Student: Which surface of the target does this nanobody cover?

Tutor: The target is an SgcJ/EcaC family oxidoreductase from Streptomyces phaeochromogenes. The nanobody lies across a helical stretch and the neighboring strands and loop, a patch that mixes charged and hydrophobic side chains. Every structure and binding outcome here is a prediction from a modelled interface, not a measurement.

Student: These are the sequences, numbered sequentially rather than by an antibody scheme.

Target: MGSAGSALPQLKRLIQRQADAWNRGDGTAFANTYAEDAEFITFDGTHLRGRPEMARNFQIYFDHYTKGTRLVFTKVPVTLRYPTPTTAVMITNGCVANPGEPECRPDSHSVQTYVAAHRERGWELVSFQNTRVQNLLPPPRT

Starting nanobody: QVQLVESGGGLVQAGGSLRLSCAASGSDISTYTVGWYRQAPGKQRELVAAILGGRITFYADSVKGRFTLSRDNAKNTVYLQMNSLKPEDTAVYYCNVVMSKEYWGQGTQVTVSS

Each substitution is made in the binder's running best, initially this design. What does Thr31Arg in CDR1 do?

Tutor: Predicted binding is about the same, so it is not kept. Thr31 hydrogen bonds to the target's Arg49. Arginine gains a salt bridge to target Glu53 and packs on Arg49, but brings like charges together. Among other shifts, binder Thr33 loses a hydrogen bond to Glu53. Gains and losses may cancel.

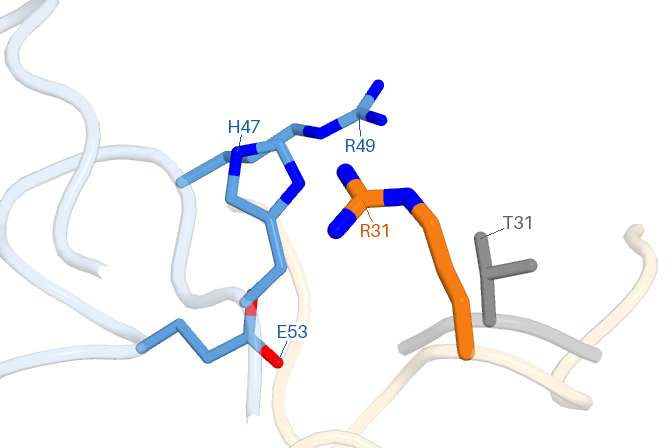
Thr31Arg near target His47, Arg49 and Glu53, with the old side chain gray, the new one orange and target residues blue. Here and below, any dashes link polar atoms that lie close in one sampled model; the text counts only contacts that most of the models share.

Student: What about Leu52Arg with Arg55Gly, in CDR2?

Tutor: This mutant is a poorer predicted binder. Leu52 packs against target Asn57, Ile60 and Tyr61, while Arg55 rests on Gly45 and hydrogen bonds to the backbone of Asp44. The mutant has no reliable modelled position, and neither substitution can be blamed individually.

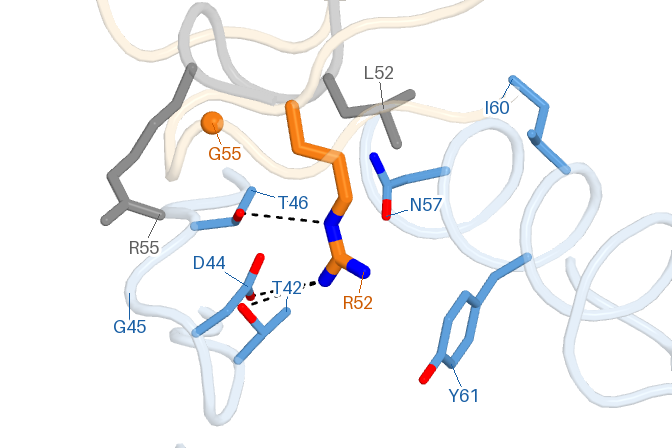
Leu52Arg and Arg55Gly with target Thr42, Asp44, Gly45, Thr46, Asn57, Ile60 and Tyr61.

Student: And Asn96Tyr with Ser100Pro, in CDR3?

Tutor: The modelled interaction gets much weaker. Asn96 hydrogen bonds to target Arg56, and Ser100 just grazes Pro52. Tyrosine adds bulk and proline restricts the backbone. Either could disturb the loop, but the mutant's placement is too uncertain to tell.

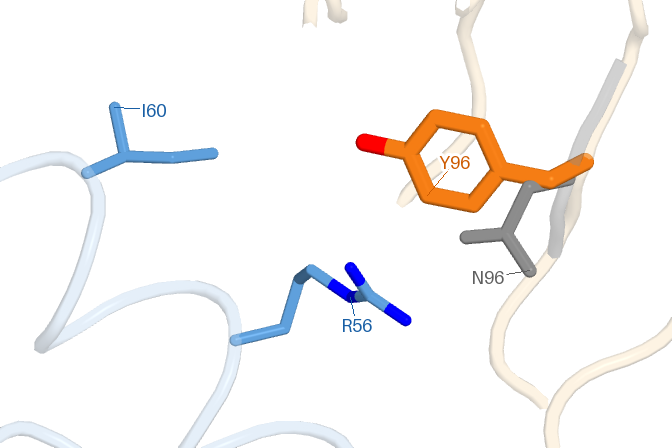
Asn96Tyr beside target Arg56 and Ile60.

Student: How does Val34Gly in CDR1 fare with Thr57Ile in CDR2?

Tutor: The pair is computed to be unfavorable, with no dependable pose. Val34 has no steady target contact and Thr57 only brushes target Tyr65, so contacts offer little explanation. An effect on the nanobody's own structure is possible.

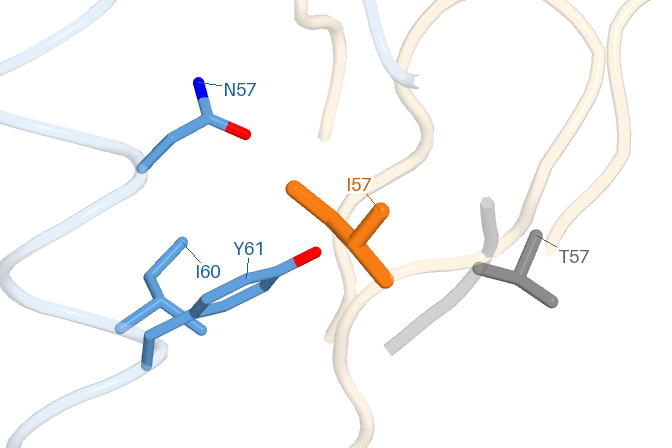
Thr57Ile, overlaid on the earlier design's pose, with target Asn57, Ile60 and Tyr61.

Student: What happens with Phe58Asn in CDR2?

Tutor: It is a far poorer predicted binder. Phe58 lies against target Ile60, His64 and Tyr65, whose hydrophobic and aromatic surfaces suit a phenyl ring. Small, polar asparagine probably cannot cover them, though no trustworthy pose emerges to confirm that.

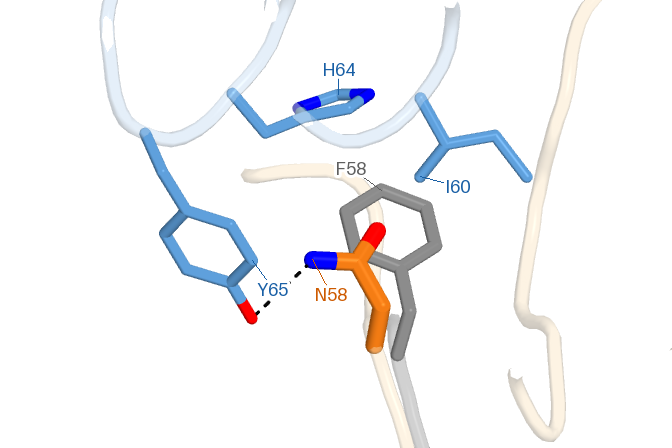
Phe58Asn facing target Ile60, His64 and Tyr65.

Student: And Ile56Lys, in the same loop?

Tutor: The modelled interaction gets stronger, and this mutant becomes the running best. Ile56 hardly reaches target Asp44 and Thr46. Lysine forms a salt bridge with Asp44 and packs against Tyr65. A long chain with a positive tip seems to suit an acid beside an aromatic ring, even though binder Arg55 loses its hydrogen bond to the Asp44 backbone.

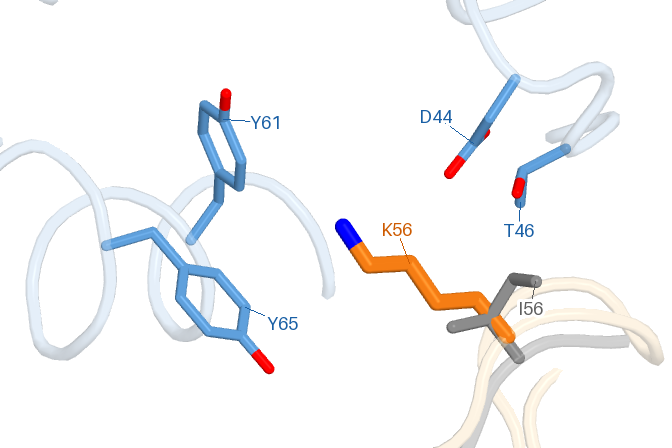
Ile56Lys with target Asp44, Thr46, Tyr61 and Tyr65.

Student: What does Tyr32His do in CDR1?

Tutor: It is computed to be roughly neutral, so Tyr32 stays. Tyrosine packs on target Arg49. Histidine keeps that contact and adds hydrogen bonds to Arg49 and Glu53. Exposed polar groups already bond with water, which may be why new hydrogen bonds bring no clear gain.

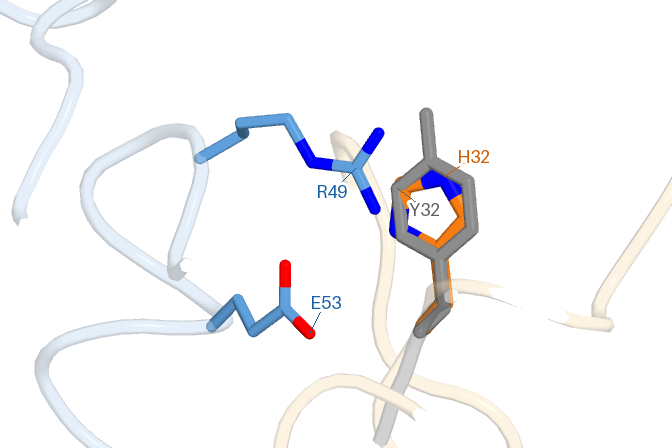
Tyr32His next to target Arg49 and Glu53.

Student: How about Gly53Thr in CDR2?

Tutor: That is a poorer predicted binder. Gly53 lightly touches target Thr46, His47, Leu48, Glu53 and Asn57. Threonine packs on Thr46, but binder Thr33 loses its packing and a hydrogen bond with Glu53, and Leu52 comes off Asn57. A side chain here may push the neighboring contacts apart.

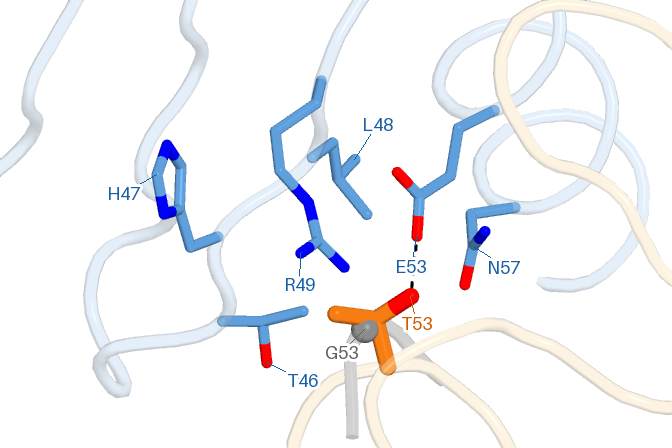
Gly53Thr among target Thr46, His47, Leu48, Arg49, Glu53 and Asn57.

Student: And Gly53Arg?

Tutor: The modelled interaction weakens sharply, and the binder cannot be placed with confidence. Arginine is much larger than threonine, so both results fit the inference that this closely surrounded position has little room beyond glycine.

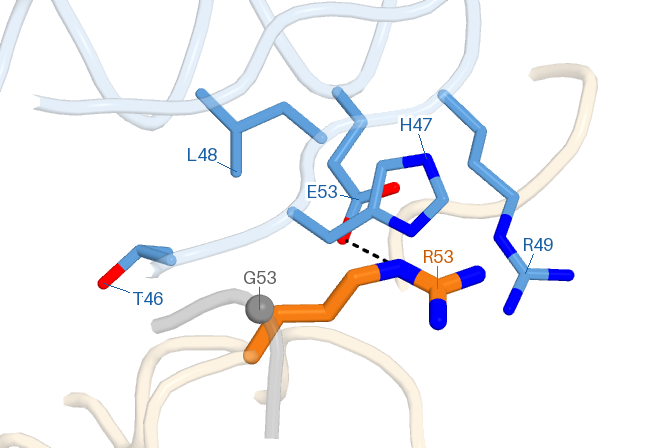
Gly53Arg with target Thr46, His47, Leu48, Arg49 and Glu53.

Student: What comes of Val98Ile in CDR3?

Tutor: It is computed to be favorable and joins Lys56 in the running best. Valine packs on target Pro52, Glu53 and Arg56, while isoleucine keeps Glu53 and Arg56. Elsewhere in the binder, Tyr32 now packs on Glu53, Leu52 reaches Tyr65, and Arg55 regains its hydrogen bond to the Asp44 backbone, though Thr33 lets go of Glu53. The benefit may come from the interface settling differently around the larger side chain.

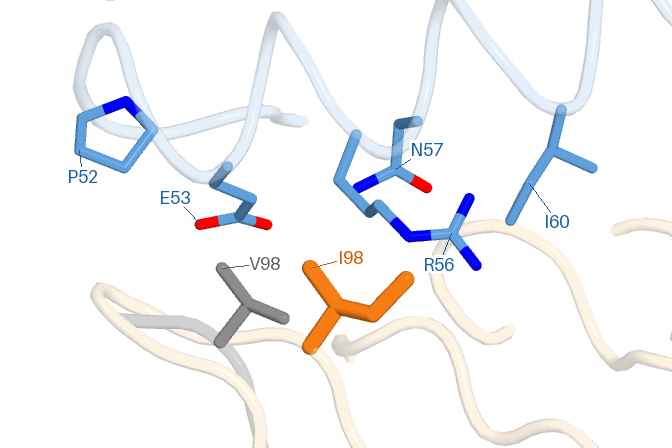
Val98Ile beside target Pro52, Glu53, Arg56, Asn57 and Ile60.

Student: What if Thr31Arg and Leu52Arg are made together?

Tutor: The mutant is a better predicted binder, and both are carried forward. Arg31 trades threonine's hydrogen bonds to target Arg49 for one to the His47 backbone and a salt bridge with Glu53, while packing against Arg49 despite their like charges. Position 52 leaves Ile60 and Tyr65 to pack on Thr42 and Thr46 and form a salt bridge with Asp44.

Binder Gly54 and Lys56 gain backbone hydrogen bonds to Thr46 and Asp44 respectively, and Lys56 packs on Phe43. Meanwhile Arg55 loses its contacts and Tyr32 leaves Arg49. Pairing with the target's acids plausibly helps, but neither arginine is tested alone in this background, so the credit stays with the pair.

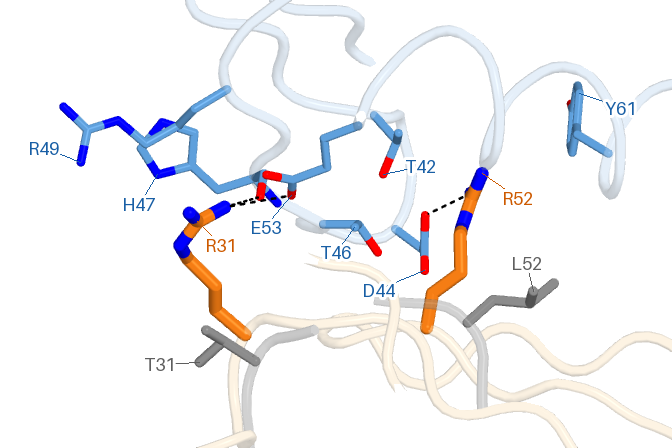
Thr31Arg and Leu52Arg with target Thr42, Asp44, Thr46, His47, Arg49, Glu53 and Tyr61.

Student: How does Gly54Ser with Phe58Arg fare in CDR2?

Tutor: The combination is computed to be strongly unfavorable, with no convincing pose. Gly54 makes that backbone hydrogen bond to target Thr46, and Phe58 covers Ile60, Tyr61, His64 and Tyr65. Losing the ring would fit the Phe58Asn result, but serine could also strain the loop.

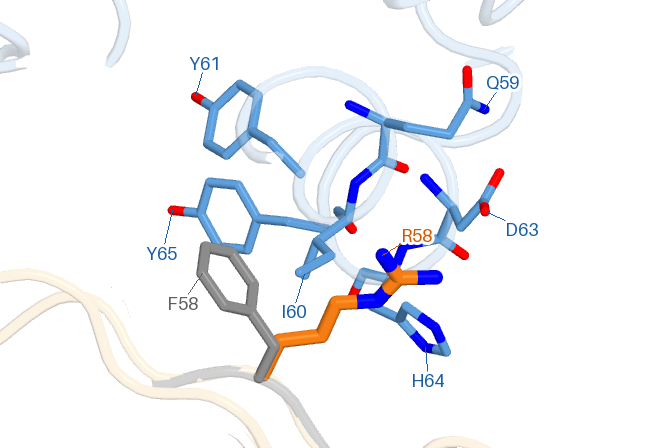
Phe58Arg, overlaid on the earlier design's pose, with target Gln59, Ile60, Tyr61, Asp63, His64 and Tyr65.

Student: And Glu102Asp in CDR3?

Tutor: Here the modelled interaction gets far weaker. Glu102 packs against target Arg56 and forms a salt bridge with it. Aspartate keeps the charge but is one carbon shorter. Reach may therefore matter, although the mutant's contacts remain unresolved.

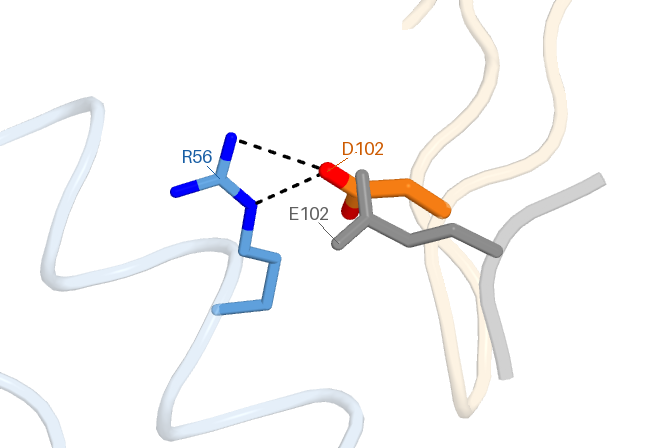
Glu102Asp opposite target Arg56.

Student: What about Met99Asn in that loop?

Tutor: It gives a much poorer predicted binder, with no settled placement. Met99 only skims target Glu53, so its contacts do not explain the drop. Perhaps it helps hold CDR3 in shape.

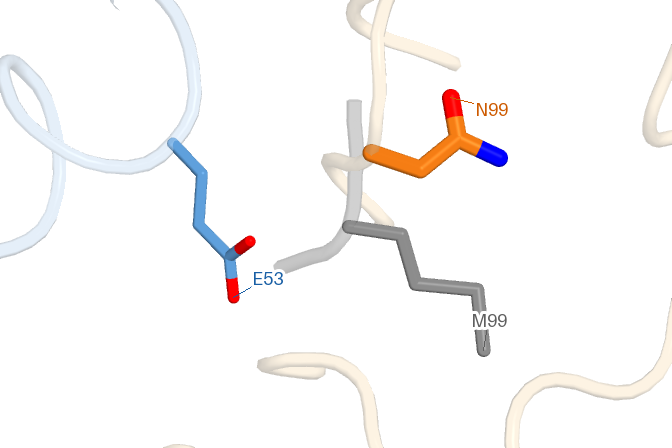
Met99Asn near target Glu53.

Student: What does Thr57Ile do by itself?

Tutor: Alone, it is computed to be very unfavorable and yields no reliable pose. Thr57 has no steady target contact in the running best, so the cause is unclear. It could have contributed to the earlier loss alongside Val34Gly, though the background differs.

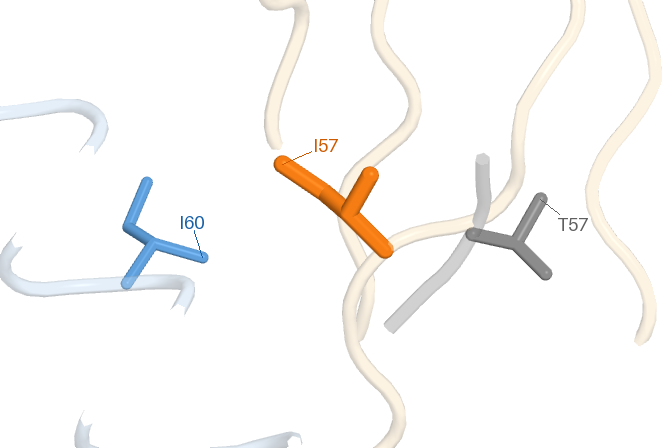
Thr57Ile, overlaid on the earlier design's pose, with target Ile60.

Student: And Ser100Leu in CDR3?

Tutor: The modelled interaction is much weaker. Ser100 makes only glancing contact with target Pro52, and the leucine mutant has no dependable position to show what a larger, hydrophobic side chain does there.

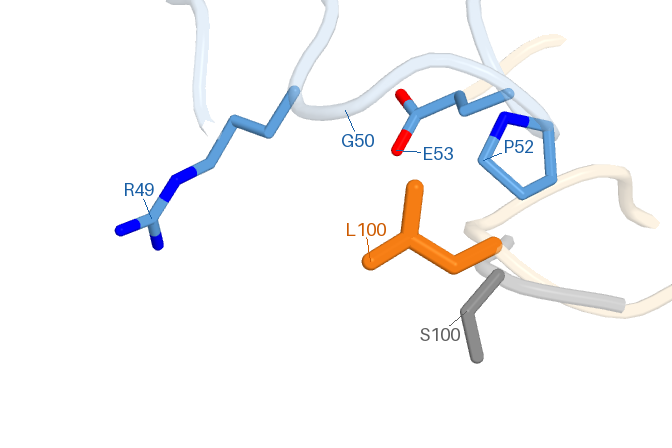
Ser100Leu, overlaid on the earlier design's pose, with target Arg49, Gly50, Pro52 and Glu53.

Student: How does Ser100Thr compare with the running best?

Tutor: It too is a far poorer predicted binder, again with uncertain placement. Threonine keeps the hydroxyl, so polarity alone seems insufficient. The faint Pro52 contact explains little, but a loop that needs a small, unbranched residue would fit every substitution tried here.

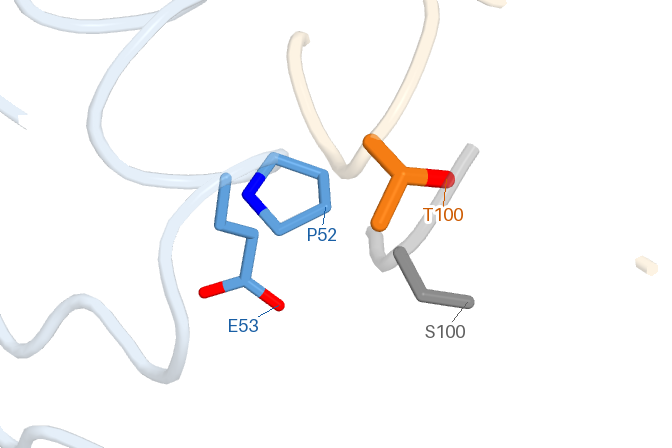
Ser100Thr beside target Pro52 and Glu53.

Student: What does Ala50Met do in CDR2?

Tutor: It is computed to be markedly unfavorable. Ala50 scarcely touches target Ile60, whereas methionine packs on Ile60, His64 and Tyr65, and binder Arg52 gains a hydrogen bond to Thr42. However, Phe58 loses Ile60 and Tyr61. Methionine appears to compete for a patch that the ring already covers.

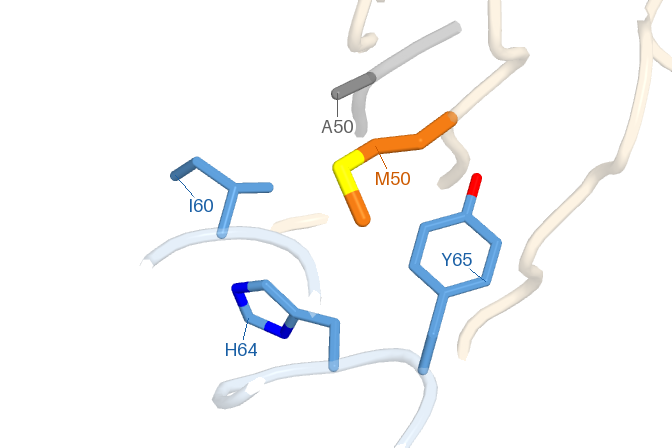
Ala50Met against target Ile60, His64 and Tyr65.

Student: Which design comes out best overall?

Tutor: The one carrying Thr31Arg, Leu52Arg, Ile56Lys and Val98Ile. It is a far better predicted binder than the start, with moderate confidence in its modelled interface.

Final nanobody: QVQLVESGGGLVQAGGSLRLSCAASGSDISRYTVGWYRQAPGKQRELVAAIRGGRKTFYADSVKGRFTLSRDNAKNTVYLQMNSLKPEDTAVYYCNVIMSKEYWGQGTQVTVSS

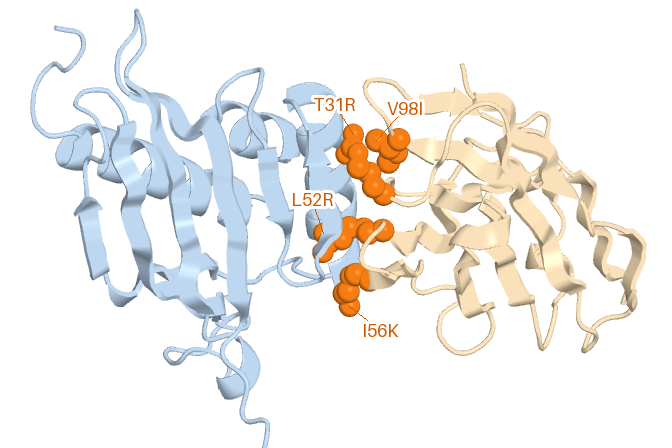
The whole final complex, with the target pale blue, the binder pale orange and side chains that differ from the start as orange spheres.

Student: So what does this target want from a binder?

Tutor: The predictions favor long, positive side chains facing its acids: Lys56 at target Asp44 and, as a pair, Arg52 at Asp44 and Arg31 at Glu53. They favor aromatic Phe58 over the target's Ile60, Tyr61, His64 and Tyr65. Around target Arg56, they favor the full reach of Glu102 and the hydrophobic bulk of Ile98, with framework Tyr37 supplying a hydrogen bond. Binder Thr33 and the Gly54 backbone add hydrogen bonds to Asn57 and Thr46.

They disfavor enlarging the binder's Ala50, Gly53 or Ser100, making position 58 polar, or shortening Glu102. They also favor keeping Thr57 and Met99, although these make little or no contact with the target. Above all, avoid adding a contact that displaces the neighboring ones.